The target is cobalt-factor III methyltransferase.

Target sequence: MVVVPGISAANAAASTLGAPLMHDYCVISLSDLMTDWEMIKKRLRCAGEGDFIVTLYNPKSKGRPDNIVEAQKILLEYKAPETPVGIVRNAKRANESYVITTLEKMCDEEIDMFSMVVIGNSKTYITEDHLKMITPRGYQL

Starting minibinder sequence: SLDDTIEELEYEAYKAKKYGNPTLELIEQFRRLAEEARRQGDEMEAEFAMEYFYIVLYYYRKENQ

The predicted pose of the binder on its target:
């Protein structure tokens, strides 16, 4: 089985965080080695405008330390500062760890090349024990 | 560690893109890293290494046509 890293890592991170991806979501790489940075920014704006759950893959490295900060600024134009954000480091590896924070504070956390950053939509909430991140499906029965 | 190595090589890939002069040596370094990561069972590292292998190869071919 061939697994596309961004999608596999997003599903692993979602499992660790709770159920953050239970509605429309996108996976966006912040690596601009092959994709022009202007195109990545356009994708971030579209995801913000559409109220998508946004999963950032390869969000920060020595070669691009600032892309994550710029992504945060773009998404803050569309999403509330208190929007839940889950950061999972080393998903599916022995040293996996996670933290739940907010969009406005996410860049204060340790983020590296092996991190997956999951940014909720307008309906995403953090459970009362502060351990899980949940996005309801947003339909009524 | 393999994670430290790939971060340093990724920085070299950014420099090669920005200033030119991607090298066969850099390409081979990513290939060897991918092989070692797979030998250790670290699929995340191996997939990053192969991704950057193809990226540097792309720029190398572009500059040498």
């Amino acid at each position: 089985m061939v697994v596309v890293p961004g999608i596999s890592a997003a599903n692993a991170a979602a499992s660790t965080l709770g159920a953050p991806l239970m509605h429309d979501y996108c996976v966006i790489s912040l690596s601009d080695l092959m994709t022009d940075w202007e195109m990545i920014k356009k994708r971030l704006r579209c995801a913000g405008e559409g109220d998508f759950i946004v999963t950032l893959y390869n969000p920060k490295s020595k070669g691009r330390p600032d892309n994550i900060v710029e992504a945060q600024k773009i998404l803050l134009e569309y999403k509330a500062p208190e929007t839940p954000v889950g950061i999972v480091r080393n998903a599916k590896r022995a040293n996996e760890s996670y933290v739940i924070t907010t969009l406005e504070k996410m860049c204060d956390e340790e983020i590296d090349m092996f991190s997956m950053v999951v940014i909720g939509n307008s309906k995403t909430y953090i459970t009362e024990d502060h351990l899980k991140m949940i996005t309801p499906r947003g339909y009524q029965l | 560690s393999l994670d430290d190595t790939i971060e340093e090589l990724e920085y070299e890939a950014y420099k090669a893109k920005k200033y030119g002069n991607p090298t066969l040596e850099l390409i081979e370094q990513f290939r060897r890293l991918a092989e070692e990561a797979r030998r250790q069972g670290d699929e995340m590292e191996a997939e990053f290494a192969m991704e950057y292998f193809y990226i540097v190869l792309y720029y190398y071919r572009k500059e040498n046509q």

All structures and outcomes here are computed by a prediction model rather than measured, so real binding may differ.

The first round makes I55F in the starting design, which is the reference until a variant outranks it. The binder's Ile55, on helix 3, rests against the target's Leu33 and Met34. The mutation is predicted to be harmless. Phenylalanine keeps both partners, suggesting that this greasy patch accepts either shape, but without a gain it is not carried forward.

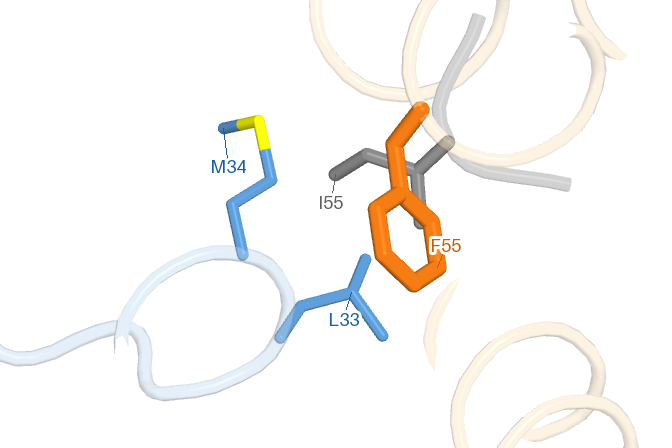
I55F beside the target's Leu33 and Met34, with the old side chain in gray, the new one in orange and target residues in blue. Here and below, any dashes link polar atoms that lie close in one sampled model; the text goes by what most predictions agree on, which may be fewer bonds.

E10K reverses a charge on helix 1, where the binder's Glu10 hydrogen-bonds to the target's Ser61 and forms a salt bridge with its Arg64. By the model, this variant is less likely to bind. No reliable bound structure emerges, plausibly because lysine brings a positive charge toward the arginine.

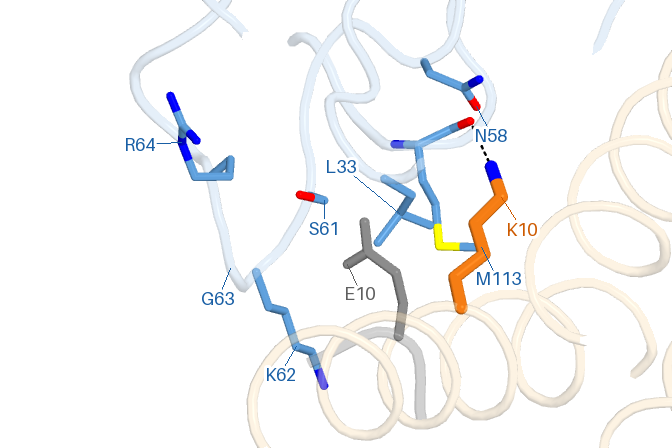
E10K near the target's Ser61, Arg64 and Met113.

F48Y adds a hydroxyl to the binder's Phe48, which on helix 3 touches the target's Tyr57, Asn58, Met113 and Phe114. The predicted chance of binding hardly moves. Tyrosine retains only Tyr57 and Phe114, so the ring's other contacts may contribute little.

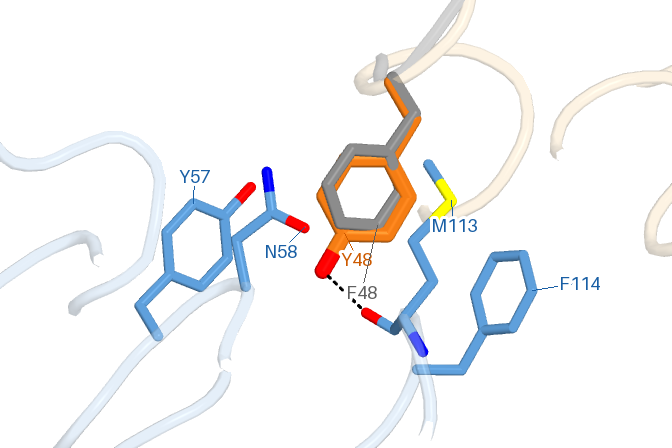
F48Y among the target's Tyr57, Asn58, Met113 and Phe114.

D3E lengthens the binder's Asp3, a helix 1 acid that pairs with the target's Arg93 and leans on its Phe114. The model treats this as harmless. Glutamate makes the same contacts, so the acid's length seems to matter little here.

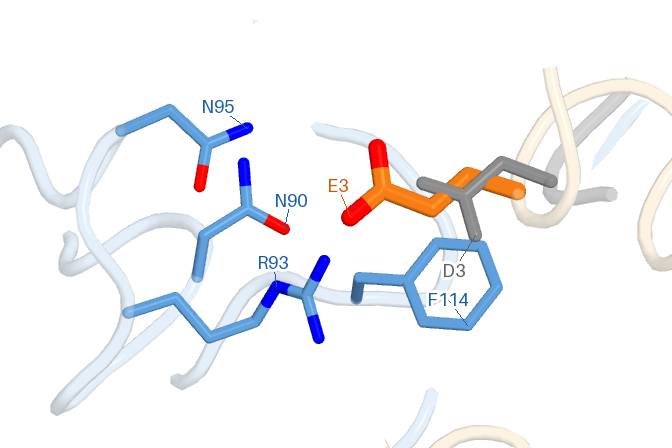
D3E with the target's Arg93 and Phe114.

E8Y/Y14E alters two helix 1 residues. The binder's Glu8 only grazes the target's Lys62, whereas its Tyr14 hydrogen-bonds to the target's Asp32 and Arg64 and lies against Leu33, Gly63 and Arg64. Together the mutations are predicted to be harmful, and the model cannot place the binder with confidence. Losing the ring at 14 is a likely cause, though neither mutation is tested alone.

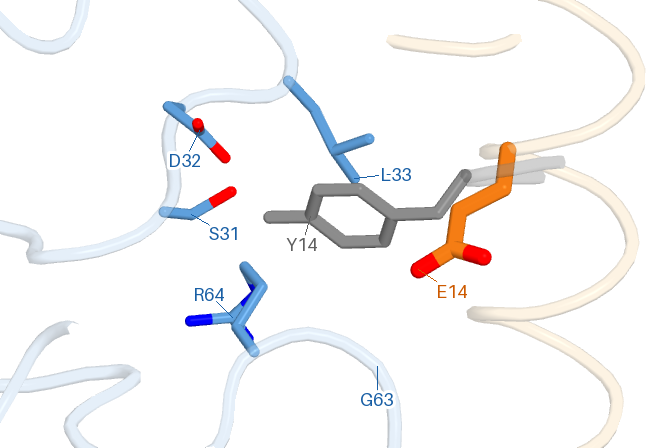
Y14E beside the target's Asp32, Leu33, Gly63 and Arg64.

Y14W/D42L replaces that same tyrosine along with the binder's Asp42, a loop residue salt-bridged to the target's Arg93. The variant is about as likely to bind as the reference, by the model. Tryptophan keeps the packing without the hydrogen bonds, and leucine lies against Arg93. Nonpolar contact may be compensating for the lost polar bonds.

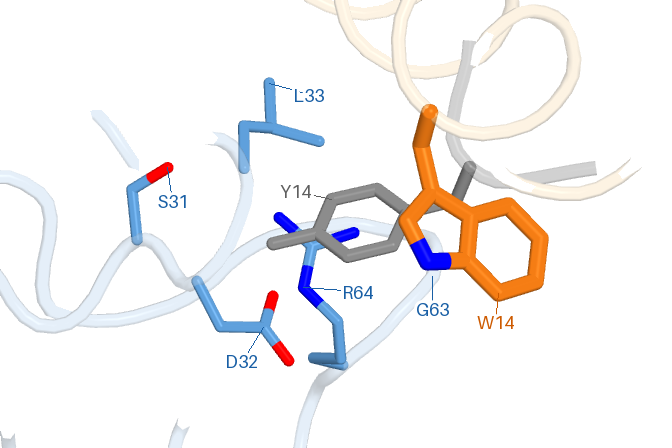
Y14W beside the target's Asp32, Leu33, Gly63 and Arg64.

I6F enlarges the binder's Ile6, which reaches from helix 1 to the target's Met113 and Phe114. The predicted effect is neutral. The ring meets the same partners, but the binder's Phe48 loses the target's Tyr57 and Asn58, hinting that the binder's rings compete for room.

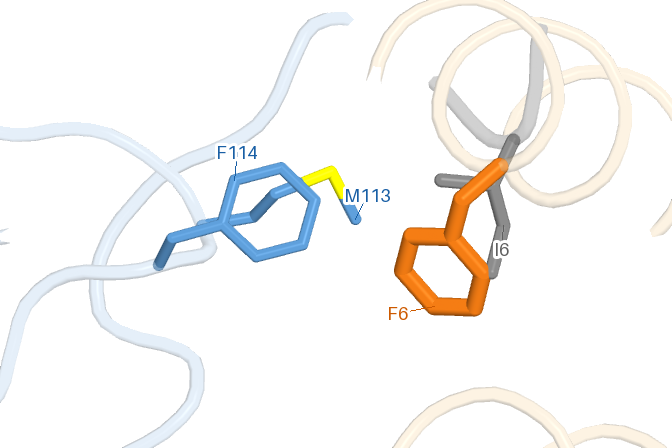
I6F against the target's Met113 and Phe114.

I6M/F48M changes both of these binder residues, which share the target's Met113 and Phe114. By the model, this design is far more likely to bind, and it becomes the reference. Both methionines cover that pair, although position 48 gives up Tyr57 and Asn58. The binder's Glu7 now reaches the target's Ser61 and the backbone of Lys62, and the binder's Glu45 meets Phe114. Flexible, unbranched chains may mould to the patch better, but neither mutation can be credited separately.

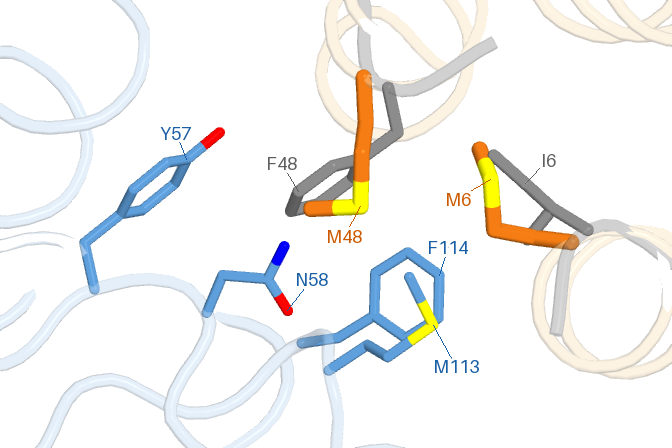
I6M/F48M with the target's Tyr57, Asn58, Met113 and Phe114.

E45I removes a helix 3 charge: the binder's Glu45 forms a salt bridge with the target's Arg93 and touches its Phe114. The mutation is predicted to be helpful and joins the reference. Isoleucine nestles against both residues. Arginine has a hydrocarbon stem as well as a charged tip, and covering it and the nearby ring may be worth more than this ion pair.

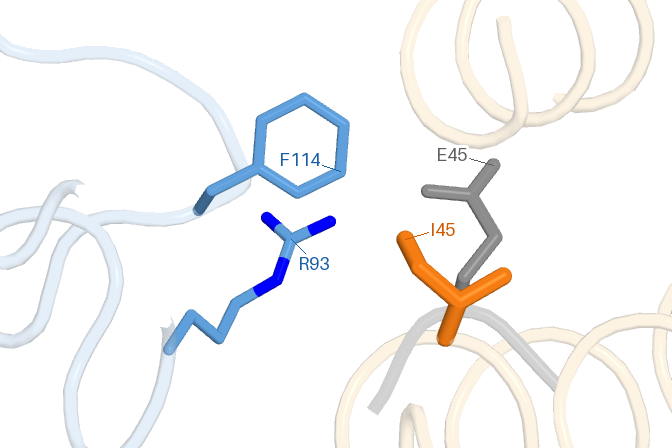
E45I beside the target's Arg93 and Phe114.

E10D shortens the binder's Glu10, which bonds to the target's Ser61 and Arg64 and by now also touches its Met113. Binding becomes more likely, by the model, so Asp10 is carried forward. It preserves those interactions, while the binder's Tyr14 loses the target's Asp32 and Leu33. The contacts do not explain the gain, though a shorter chain may sacrifice less freedom on binding.

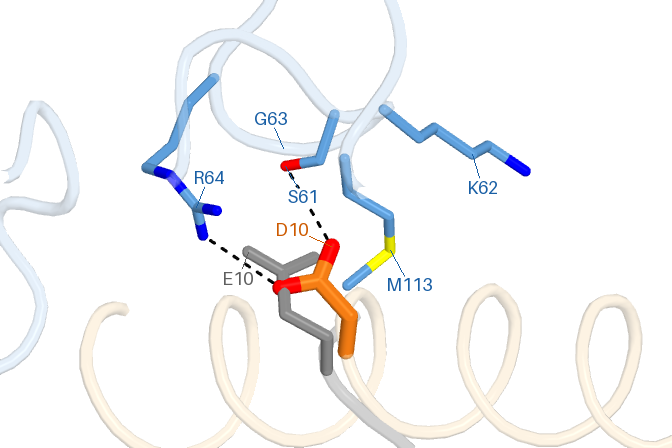
E10D near the target's Ser61, Arg64 and Met113.

M44D puts an acid on helix 3, where the binder's Met44 lies across the target's Asn90, Arg93 and Phe114. The model predicts harm. Aspartate merely brushes the target's Ala91 and Arg93, and is probably too short and polar to replace methionine's packing.

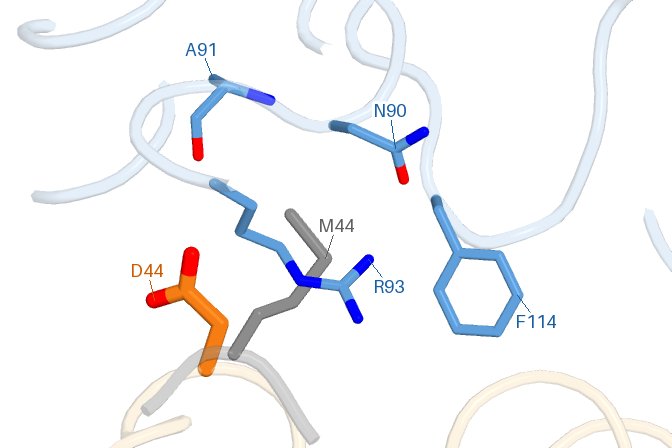
M44D among the target's Asn90, Ala91, Arg93 and Phe114.

D42N neutralizes the binder's loop aspartate, a salt-bridge partner of the target's Arg93. This leaves the design less likely to bind, by the model. Asparagine scarcely reaches Arg93, and the binder's Ile45 loses it too. Leucine, tolerated earlier in a different design, at least packed against the arginine, so the trouble may be that asparagine offers neither charge nor packing.

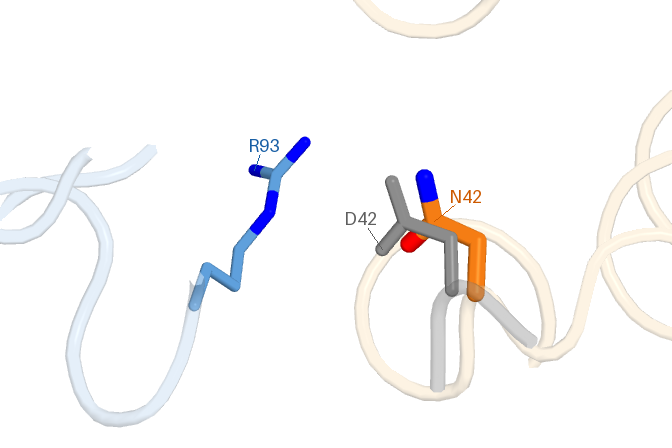
D42N next to the target's Arg93.

M6F/Y54F changes the binder's Met6, which sits on the target's Met113 and Phe114, and the binder's Tyr54, a helix 3 residue with no lasting target contact. The pair is predicted to be harmful. Phe6 keeps the same partners and Phe54 stays unengaged, but the binder's Asp10 loses its hydrogen bond to the target's Ser61. Phenylalanine, which only matched isoleucine earlier, may fit less well than methionine, though an effect from position 54 cannot be excluded.

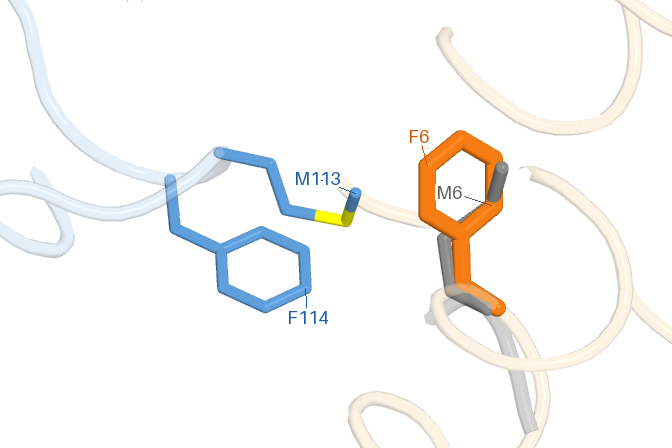
M6F against the target's Met113 and Phe114.

A13E extends the binder's Ala13, on helix 1, which makes only glancing contact with the target's Leu33. The model rates the variant less likely to bind. Glutamate packs against Leu33 and pairs with the target's Arg64, while the binder's Lys17 loses its packing on Leu33. That displacement might be the cost, but the contacts give no clear explanation.

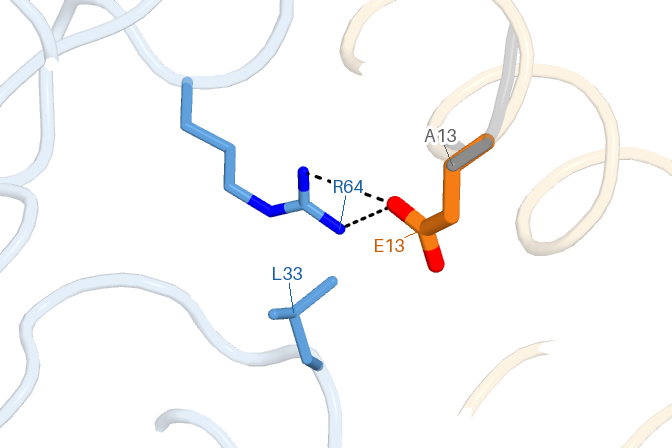
A13E with the target's Leu33 and Arg64.

D10M/D42N removes two binder acids: Asp10, which engages the target's Ser61, Arg64 and Met113, and Asp42, paired with the target's Arg93. The combination is predicted to be very harmful. Methionine keeps only Met113, and asparagine hardly meets Arg93. Because D42N alone costs less, the lost polar bonds at position 10 probably add to the damage.

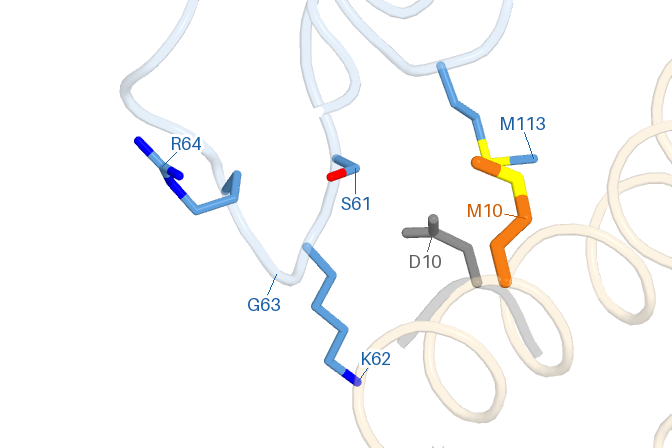
D10M near the target's Ser61, Arg64 and Met113.

Y11G strips the side chain from the binder's Tyr11, which extends from helix 1 onto the target's Lys62 and Gly63. The prediction is that this is harmless, and the reference stands. Glycine makes no stable contact, and the binder's Asp10 loses its salt bridge. The binder's Glu7 gains packing and a backbone hydrogen bond with Lys62, which may compensate.

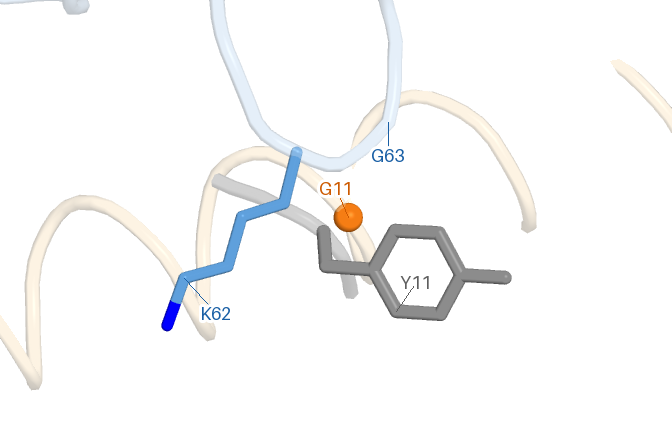
Y11G beside the target's Lys62 and Gly63.

M44Y places a ring where the binder's Met44 touches the target's Asn90, Arg93 and Phe114. By the model, binding is about as likely as before, so methionine stays. Tyrosine holds Arg93 and Phe114 and trades Asn90 for the target's Ala9 and Tyr57. Set beside M44D, this suggests that the position needs bulk for packing more than a particular shape.

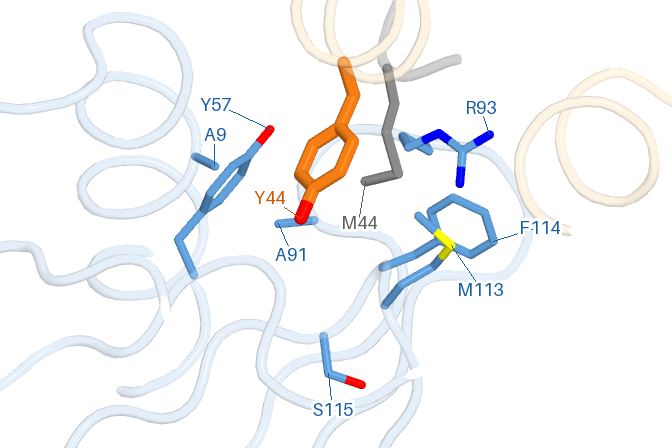
M44Y among the target's Ala9, Tyr57, Arg93 and Phe114.

D10L/K17H replaces the binder's Asp10, bonded to the target's Ser61 and Arg64, and the binder's Lys17, which reaches from helix 1 to the target's Asp32 backbone and Leu33. This variant is far less likely to bind, by the model. Leucine touches only the target's Met113, and histidine only Leu33. The mutations are not separated, but the result echoes the other rounds that remove the acid at 10.

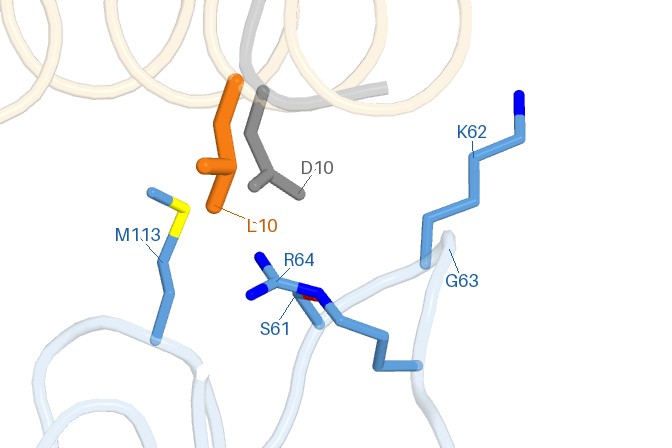
D10L near the target's Ser61, Arg64 and Met113.

D3E/M44D changes the binder's Asp3 and Met44, both in contact with the target's Arg93 and Phe114. The model finds the pair harmful. Glu3 preserves its salt bridge and packing, while Asp44 only skims the target's Lys92 and Arg93. Given how each mutation fares alone, M44D is the likely cause.

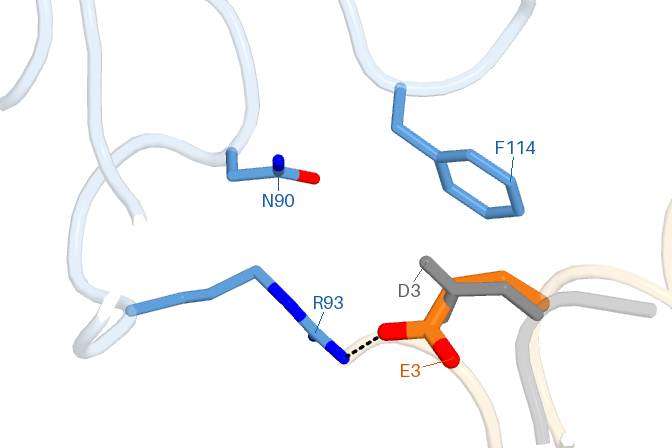
D3E with the target's Asn90, Arg93 and Phe114.

The best design overall carries I6M/E10D/E45I/F48M. By the model it is far more likely to bind than the start, and its interface is predicted with confidence.

Final sequence: SLDDTMEELDYEAYKAKKYGNPTLELIEQFRRLAEEARRQGDEMIAEMAMEYFYIVLYYYRKENQ

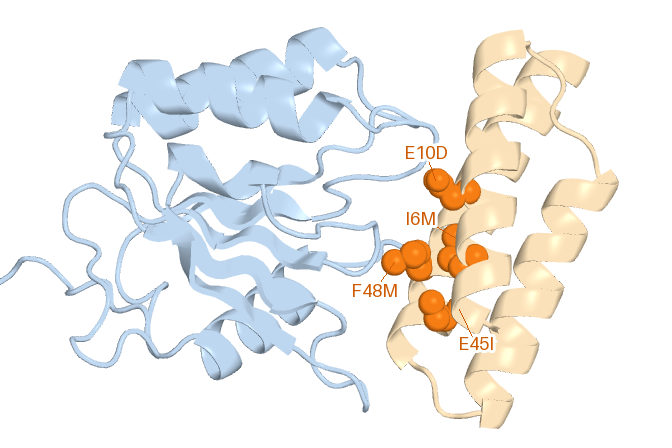
The final complex, with the target in pale blue, the binder in pale orange and side chains that differ from the start as orange spheres.

The predictions favor a binder that covers the target's Met113, Phe114 and the stem of Arg93 with nonpolar side chains: methionines together at binder positions 6 and 48, isoleucine at 45, and something bulky, such as methionine or tyrosine, at 44. Around this patch they favor well-placed acids. Binder position 10 prefers aspartate to glutamate for the target's Ser61 and Arg64, while aspartate at 42 and either acid at 3 meet the target's Arg93. The binder's Lys17, Tyr52, Ile55, Tyr58 and Tyr59 complete the interface along the target's loop from Asp32 to Met34. Binder positions 11 and 55 appear forgiving, and 14 is probably best kept aromatic.

The predictions disfavor a positive or nonpolar residue at binder position 10, aspartate at 44, asparagine at 42 and glutamate at 13, and phenylalanine at 6 offers no advantage. They also do not reward every salt bridge: one design improves on giving one up for packing, and another declines despite gaining one.